A phenylalanine on a loop of the target lies in the middle of the site, with helices and charged side chains around it. The target is a VapC family toxin from a type II toxin-antitoxin system of Pseudomonadota, and the binder is a 63-residue helical miniprotein. All structures and binding effects here are computed estimates, and none has been measured.

Target sequence: MRCLLDTHLLLRLLAAPERVPGSERERLQRGSVVFYSVASLREIALERSLGRLAFDPETVAGHAERGGFLRVGIEPRHVDQVARLPWQHRDPFDRLLVAQSIAEPLTLLTVDRQLGAYGSTVRVLAT

Starting binder: MTEKEFEDAVRARLAQQPFNGFQTKVWFDFILNLWRSLGGDPDPDELVKSALKANEDYLERRR

The two are predicted to dock like this:
């Protein structure tokens, strides 16, 4: 499975893996090509600048790649895809992740049940 | 305090967490980089506590 992590799942896998079910962690280790997006790094940078996270984007990227996760950059095609999404969700970072999942394609893995409304490209994990 | 003294104090605090070796490395790097970005001023006990809390609060806001 080729999958894209949302920002929360990325941070959980790096800093709090006990918050991800063991069966899901094992699936990601054994049969998946796992990606993270520069969009998540931008969200992390924003939250850190507001004092709401201690994580810095460079250190996240470094540990993610040491853990075998691959980086997806933001391309104009991804941004164009955002414009085609219905306004079910207002978080611009999540909308870009959904857009990337459609355009690549990748399966977006998330714990946010609201993102499941975007369709089959999104897989909502049990918490 | 020197950077080495800060590092040693942070390692002692993280050893009290139920973290595996990878988690410990991740958190150590984040806290050290945060301390540097704040001018090397904050107390290690307070910085570790506030960093753990801030990140937990972020994850909870996804509700």
């Amino acid at each position: 499975m080729r999958c894209l992590l949302d920002t929360h799942l990325l941070l959980r896998l790096l800093a709090a893996p006990e918050r991800v079910p063991g069966s899901e962690r094992e699936r990601l280790q054994r049969g998946s090509v796992v990606f993270y997006s520069v969009a998540s790094l931008r969200e992390i940078a924003l939250e850190r600048s507001l004092g709401r996270l201690a994580f810095d984007p460079e250190t996240v990227a470094g540990h993610a790649e040491r853990g075998g996760f691959l980086r997806v950059g933001i391309e104009p095609r991804h941004v164009d895809q955002v414009a085609r999404l219905p306004w079910q969700h207002r978080d611009p970072f999540d909308r870009l992740l959904v857009a990337q999942s459609i355009a690549e394609p990748l399966t977006l893995l998330t714990v946010d049940r609201q993102l499941g409304a975007y369709g089959s490209t999104v897989r909502v994990l049990a918490t | 305090m020197t950077e080495k003294e800060f590092e040693d104090a942070v390692r002692a605090r993280l050893a009290q967490q139920p973290f595996n070796g990878f988690q410990t490395k991740v958190w150590f790097d984040f806290i050290l980089n945060l301390w540097r970005s704040l001018g090397g001023d904050p107390d290690p006990d307070e910085l570790v506590k506030s960093a753990l809390k801030a990140n937990e609060d972020y994850l909870e806001r996804r509700r």

The binder's second helix lies along the target's Ala15, that central Phe55, Thr59 and His63, while its third helix and tail reach toward the target's His8 and Glu47. Each design mutates the template, meaning the best binder so far.

The first design, Y58L+L59Y, swaps two neighbors in the third helix. Binder Tyr58 touches the target's His8, Leu11, Glu47 and Leu53 and hydrogen-bonds to Glu43, while binder Leu59 rests on the target's Arg12. Does the swap improve or worsen predicted binding? It worsens it greatly, leaving no reliable pose. Leucine cannot replace tyrosine's hydroxyl, and the relocated ring may fit poorly, but either mutation could be responsible.

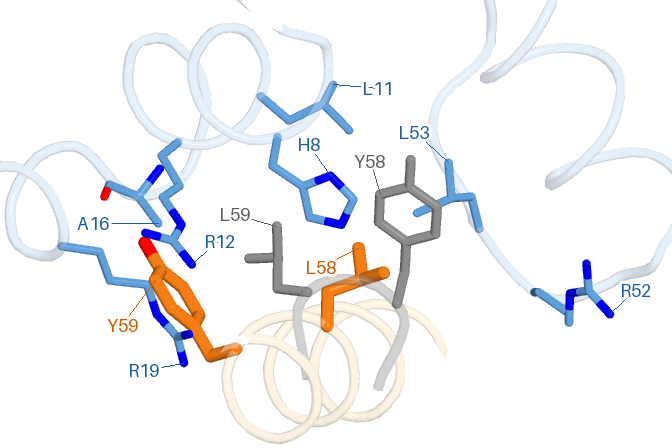
Y58L+L59Y near the target's His8, Leu11 and Arg12, with old side chains gray, new ones orange and target residues blue. Throughout, dashed lines are the polar contacts of just the one model drawn; a bond that most other predictions lack is treated as absent in the text.

R62Y replaces a tail arginine that hydrogen-bonds to the target's His8 and forms salt bridges with Asp94 and Asp112. Is this a predicted improvement or a regression? Neither; it performs on par, and the template stays. Tyrosine still lies against the target's His8, so the lost salt bridges seem to add little, as is common near a mobile chain end.

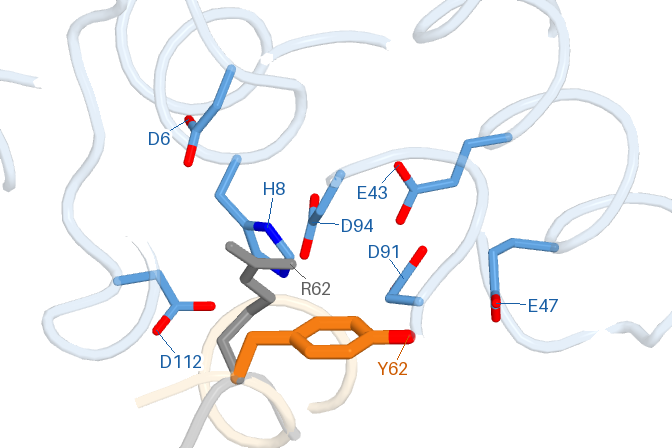
R62Y beside the target's His8, Asp94 and Asp112.

In the second helix, binder Trp27 covers the target's Ala15 and Phe55 and hydrogen-bonds to the Ala15 backbone. Is the binder expected to be worse after W27V? Yes, far worse, with no dependable placement on the target. Valine has neither the broad ring nor its NH donor, so it probably gives up both roles.

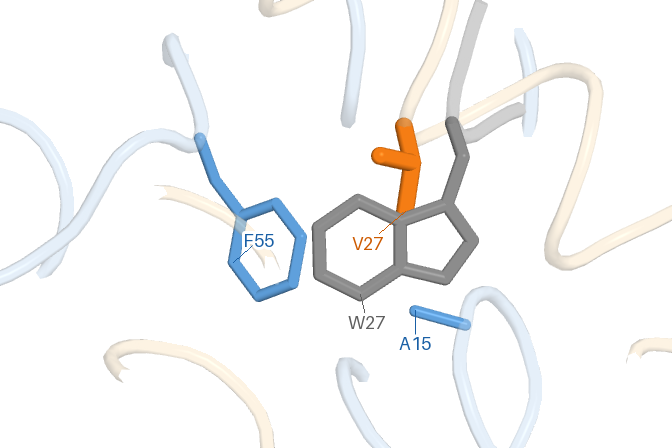
W27V with the target's Ala15 and Phe55.

W27F puts a different aromatic ring in the same place between the target's Ala15 and Phe55. True or false: it would boost predicted affinity. False; affinity falls sharply, and again no convincing complex emerges. Aromatic character is evidently insufficient, which suggests that tryptophan's size, its hydrogen bond or both are needed.

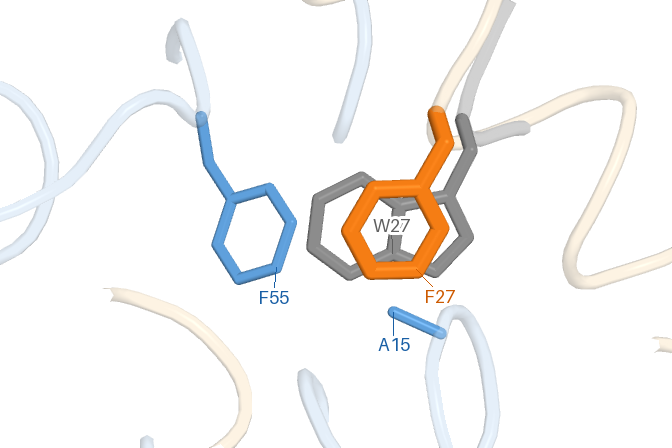
W27F with the target's Ala15 and Phe55.

F30Y+R62I alters binder Phe30, which sits against the target's Phe55, Thr59 and Val60, and removes Arg62 from beside the target's His8 and aspartates. Can you tell whether modelled binding improves or worsens? It worsens severely, and the pose becomes uncertain. Since position 62 has already tolerated a substitution, suspicion falls on a hydroxyl crowding position 30, though isoleucine in the tail is untested alone.

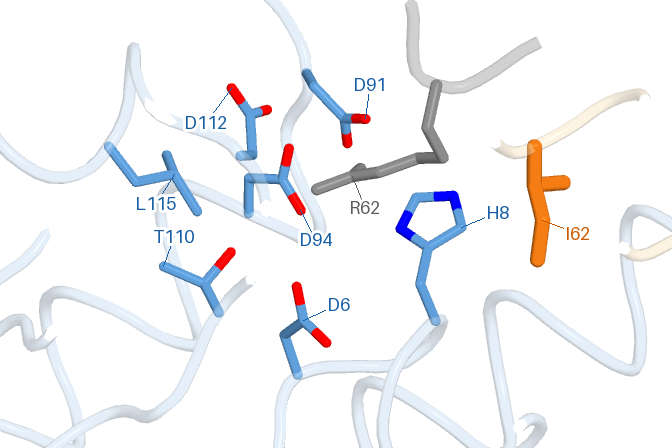
R62I near the target's His8, Asp94 and Asp112.

Binder Arg61 forms a salt bridge with the target's Glu47, close to the like-charged Arg52. In computed binding, is R61K a step forward or back? A step back. Lysine loses the bridge and only grazes the target's His8, although binder Leu59 gains a backbone hydrogen bond to the target's Arg12. Arginine's reach and broad charged group probably matter beyond charge alone.

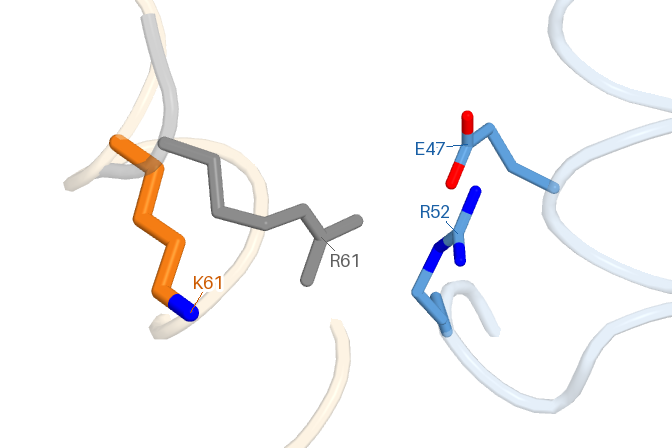
R61K near the target's Glu47 and Arg52.

A54G+N55D changes two third-helix residues facing the target's loop. Binder Ala54 skims the target's Gly51, Arg52 and Leu53; binder Asn55 contacts the target's Leu53 through Phe55 and hydrogen-bonds to the backbone there. Should we expect a worse binder? Yes, much worse, with no trustworthy pose. Glycine may loosen the helix, and aspartate lacks asparagine's side-chain donor, but their effects cannot be separated.

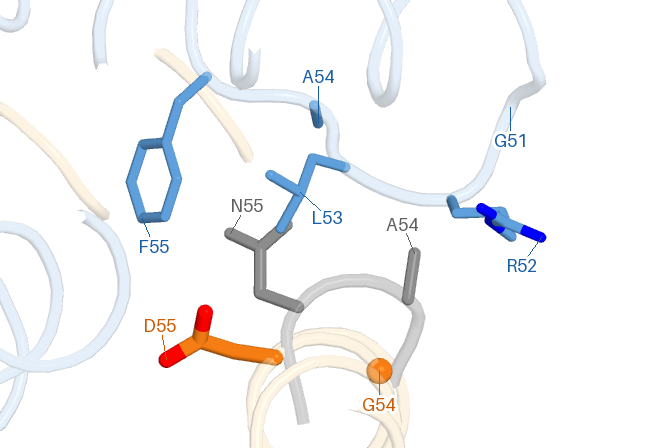
A54G+N55D against the target's loop from Gly51 to Phe55.

A54Q+E56D lengthens that lightly engaged binder alanine and shortens binder Glu56, which pairs with the target's Arg19. True or false: predicted affinity rises. True, and this design becomes the template. Gln54 lies along the target's Arg52 and Leu53 and hydrogen-bonds to the backbone of its Gly51 and Ala54, while the new aspartate keeps the salt bridge. Binder Asn33 also switches its hydrogen bond from the target's Thr59 to Arg48. Glutamine's reach is a plausible source of the gain, though neither mutation is tested alone.

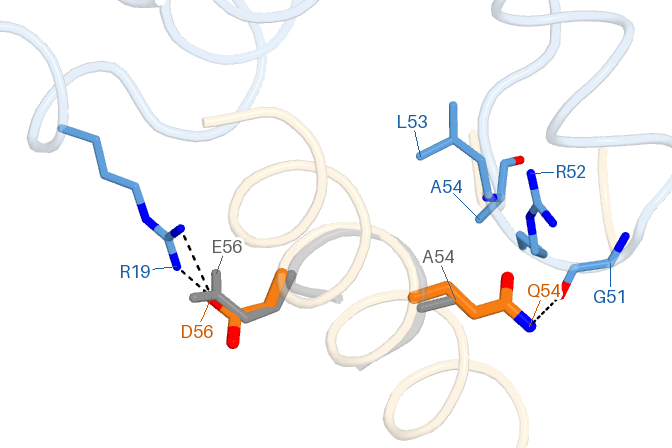
A54Q+E56D with the target's Arg19 and its loop from Gly51 to Ala54.

Y58M+R62Y removes the binder's ring from among the target's His8, Leu11, Glu47 and Leu53. It also replaces Arg62, which now touches the target's His8 and pairs with Glu43, Asp91 and Asp94. Does this help or harm predicted binding? It harms it badly, and no credible pose remains. R62Y was neutral on the earlier template, so the likelier cause is methionine, which lacks both the flat ring and the hydroxyl that bonded to the target's Glu43.

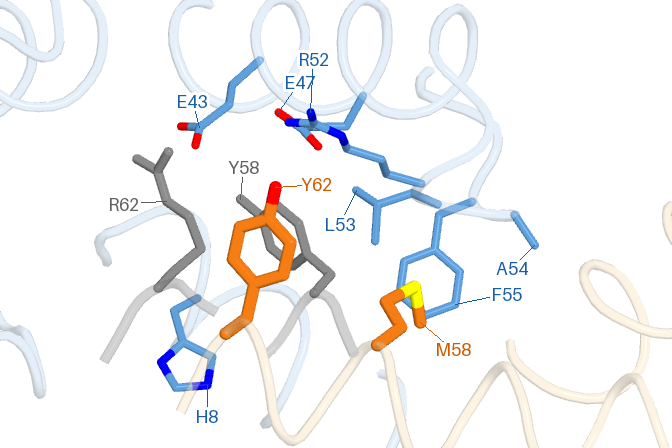
Y58M+R62Y near the target's His8, Glu43, Glu47 and Leu53.

F30I puts a branched aliphatic side chain where the binder's phenylalanine meets the target's Phe55, Thr59 and Val60. Is it an improvement or a regression in the prediction? A large improvement, and it is carried forward. Ile30 keeps the target's Phe55 and Thr59 and trades Val60 for Ala54, while binder Gln23 adds contact with the target's Ala15. A smaller residue may let the helix settle more comfortably.

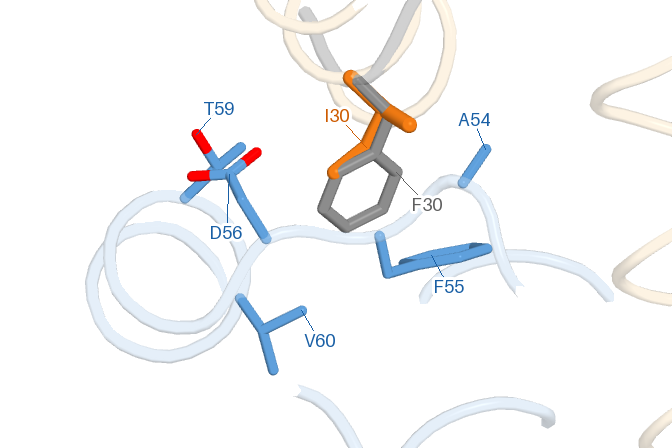
F30I with the target's Ala54, Phe55, Thr59 and Val60.

W27Y+I30H replaces two binder residues touching the target's Phe55: the tryptophan bonded to its Ala15 backbone and the isoleucine beside its Ala54 and Thr59. Is modelled binding any worse? Yes, by a wide margin. Tyr27 makes no lasting contact, and His30 only brushes the target's Ala54. The third helix gains a few contacts, but binder Val26, Leu34 and Ser37 each lose one. Earlier results make the missing tryptophan a sufficient explanation, though histidine may contribute.

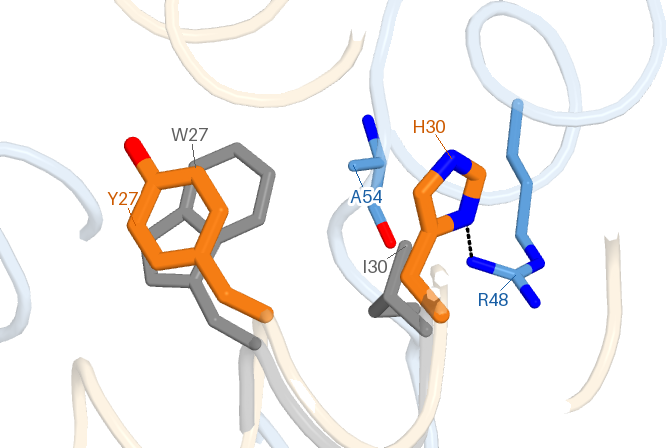
W27Y+I30H, with the target's Arg48 and Ala54 drawn.

I30L+D43P exchanges the isoleucine on the target's Ala54, Phe55 and Thr59 for its isomer, and alters a binder loop aspartate with no regular target contact. True or false: computed affinity goes up. False; it drops steeply. Leu30 keeps the target's Phe55 and Thr59 but loses Ala54, and Pro43 stays clear of the interface. So small a contact change hardly explains the drop; proline might distort the loop between the helices.

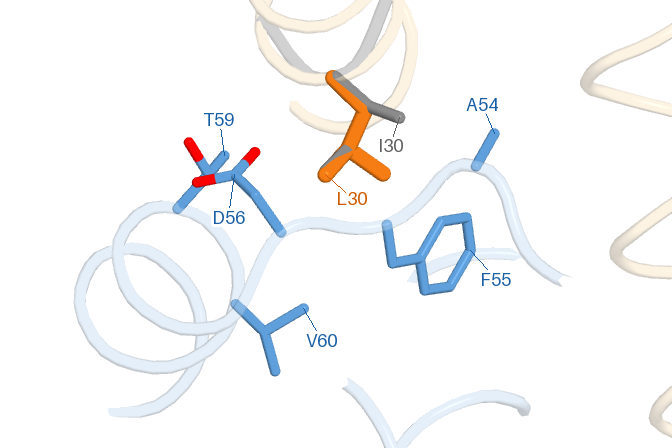
I30L with the target's Ala54, Phe55 and Thr59.

F22W+L59A enlarges binder Phe22, which rests on the target's Leu14 and His63, and trims binder Leu59, now touching the target's His8, Arg12 and Arg19. Does predicted binding improve or worsen? Neither; it looks neutral, and the template is kept. Trp22 hydrogen-bonds to the target's Leu14 backbone and spreads over His63, Arg66 and Gly67. Ala59 scarcely reaches the target's His8, and binder Glu60 loses a salt bridge to the target's Arg19. A gain may offset a loss, or both may matter little.

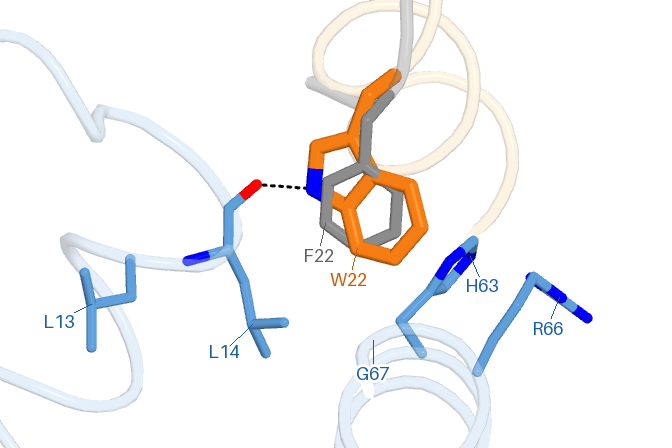
F22W with the target's Leu14, His63, Arg66 and Gly67.

I30P+R61E places proline at the binder position facing the target's Ala54, Phe55 and Thr59, and reverses the charge paired with the target's Glu47. Is the predicted result an advance or a regression? A regression. Pro30 retains only the target's Phe55, and Glu61 hydrogen-bonds to the target's His8 and Arg12 in place of the salt bridge. Contacts shift along the second helix, which proline may bend, and the lost bridge echoes R61K.

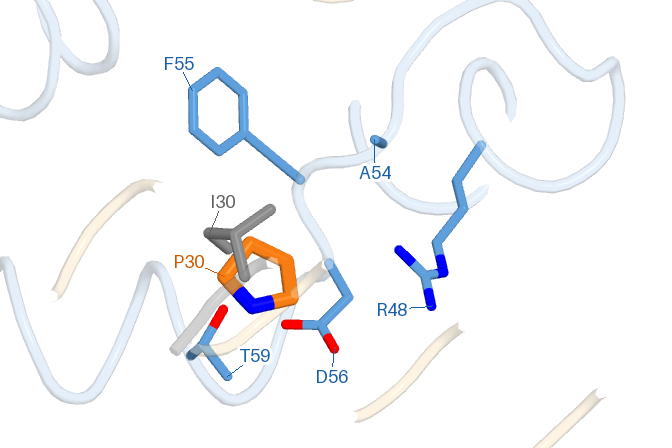
I30P with the target's Ala54, Phe55 and Thr59.

I30N+N55K makes that same isoleucine polar and gives a positive charge to binder position 55, whose asparagine now touches only the target's Phe55. Is this binder predicted to be worse than the template? No, it is better, and it takes over as template. Asn30 still contacts the target's Phe55 and Thr59 and adds a hydrogen bond to the backbone of the target's Asp56. Lys55 spans the target's Ala16 and Phe55 despite the like-charged Arg19 nearby, while binder Gln54 loses one backbone bond. A compact polar residue with a partner seems to suit position 30, but the credit belongs to the pair.

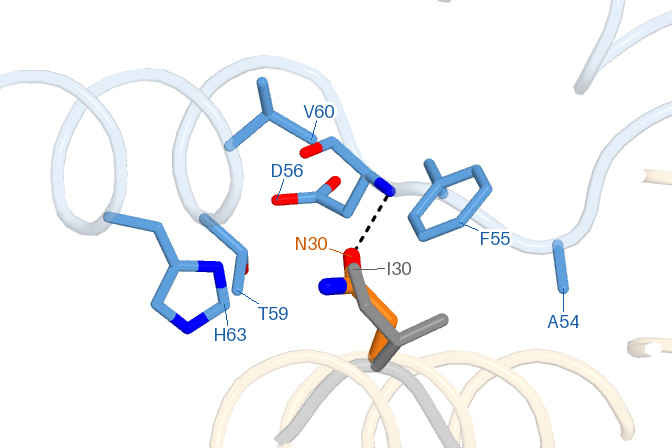
I30N with the target's Phe55, Asp56 and Thr59.

V26N+N30Y changes binder Val26, nestled among the target's Leu14, Ala15 and His63, along with the asparagine bonded to the target's Asp56 backbone. True or false: expected affinity increases. False; it falls heavily, and the binder has no well-defined pose. Asparagine brings polarity to a largely nonpolar contact, and tyrosine may be too bulky at position 30. Either could account for it.

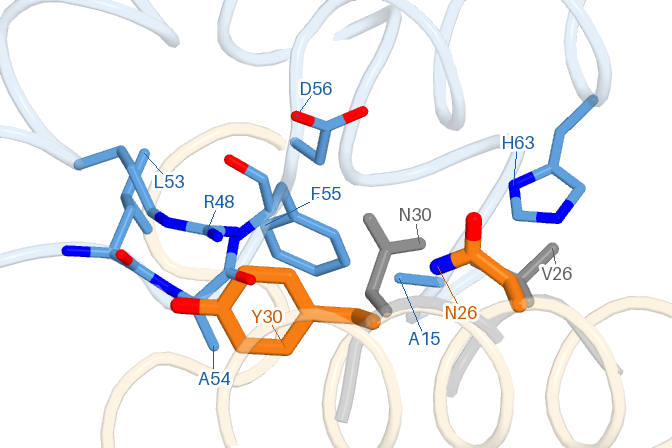
V26N+N30Y near the target's Ala15, Phe55, Asp56 and His63.

V26S changes only the valine against the target's Leu14, Ala15 and His63. Can you tell which way predicted binding moves? It gets far worse, again without a reliable pose. Serine is smaller and polar, so it probably leaves this greasy spot poorly filled. The result with asparagine fits the same need for a nonpolar side chain.

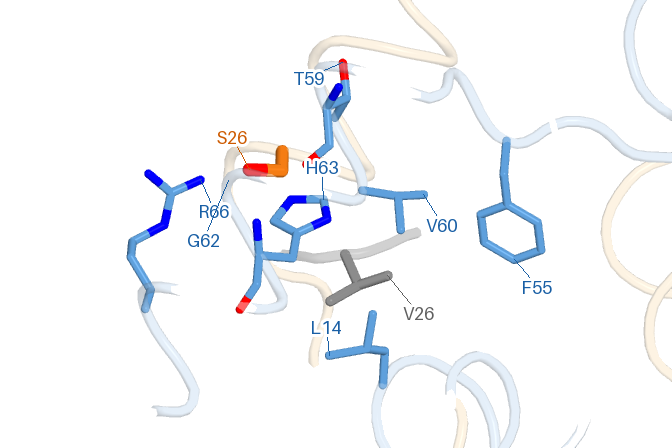
V26S near the target's Leu14 and His63.

L59Y puts a ring where the binder's leucine touches the target's His8, Arg12 and Arg19. Is modelled binding improved or set back? It is set far back. Tyr59 keeps the target's His8 and Arg12, but Arg19 loses both this contact and its salt bridge with binder Glu60. Binder Lys55 leaves the target's Ala16, and new bonds from binder Gln54 and Arg61 to the target's loop backbone do not compensate. The ring may push the third helix aside, which could also have contributed in the opening swap.

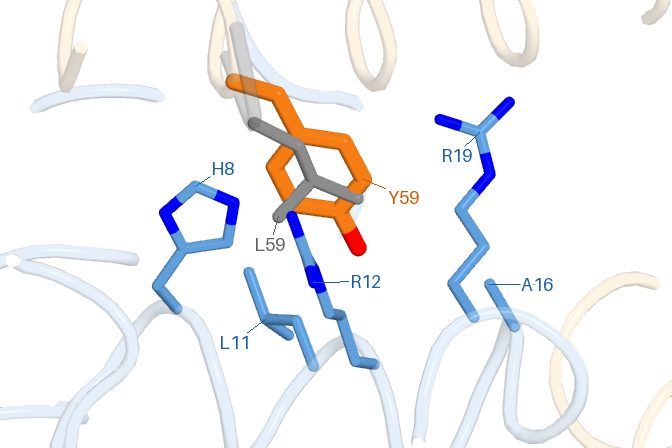
L59Y with the target's His8, Arg12 and Arg19.

The best design overall is the one made by I30N+N55K, carrying F30N+A54Q+N55K+E56D relative to the start. It is predicted to bind far better than the starting binder, with a confidently modelled interface.

Final binder: MTEKEFEDAVRARLAQQPFNGFQTKVWFDNILNLWRSLGGDPDPDELVKSALKQKDDYLERRR

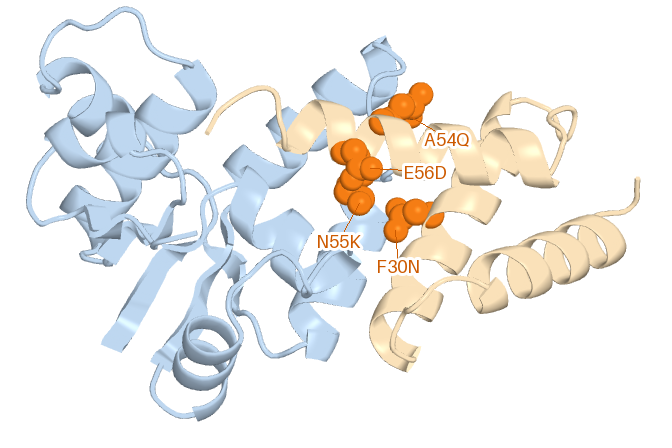
The final complex, with the target pale blue, the binder pale orange and side chains that differ from the start as orange spheres.

Against this target, the predictions favor a second helix with tryptophan at 27, covering the target's Ala15 and Phe55 while bonding to the backbone, and nonpolar valine at 26. Binder position 30 does best with a compact side chain beside the target's Phe55 and Thr59: isoleucine, or asparagine together with Lys55. In the third helix and tail, they favor glutamine at 54 reaching the target's loop backbone, tested together with aspartate at 56 facing the target's Arg19, and arginine at 61 for the target's Glu47. Tyrosine at 58 also appears important, although it is never changed alone, while position 62 looks more forgiving.

The predictions argue against smaller replacements for binder Trp27, polar residues at 26, tyrosine at 59 and probably at 30, and lysine in place of Arg61. Designs that put glycine or proline into the helices also fare worse, though always alongside a second mutation.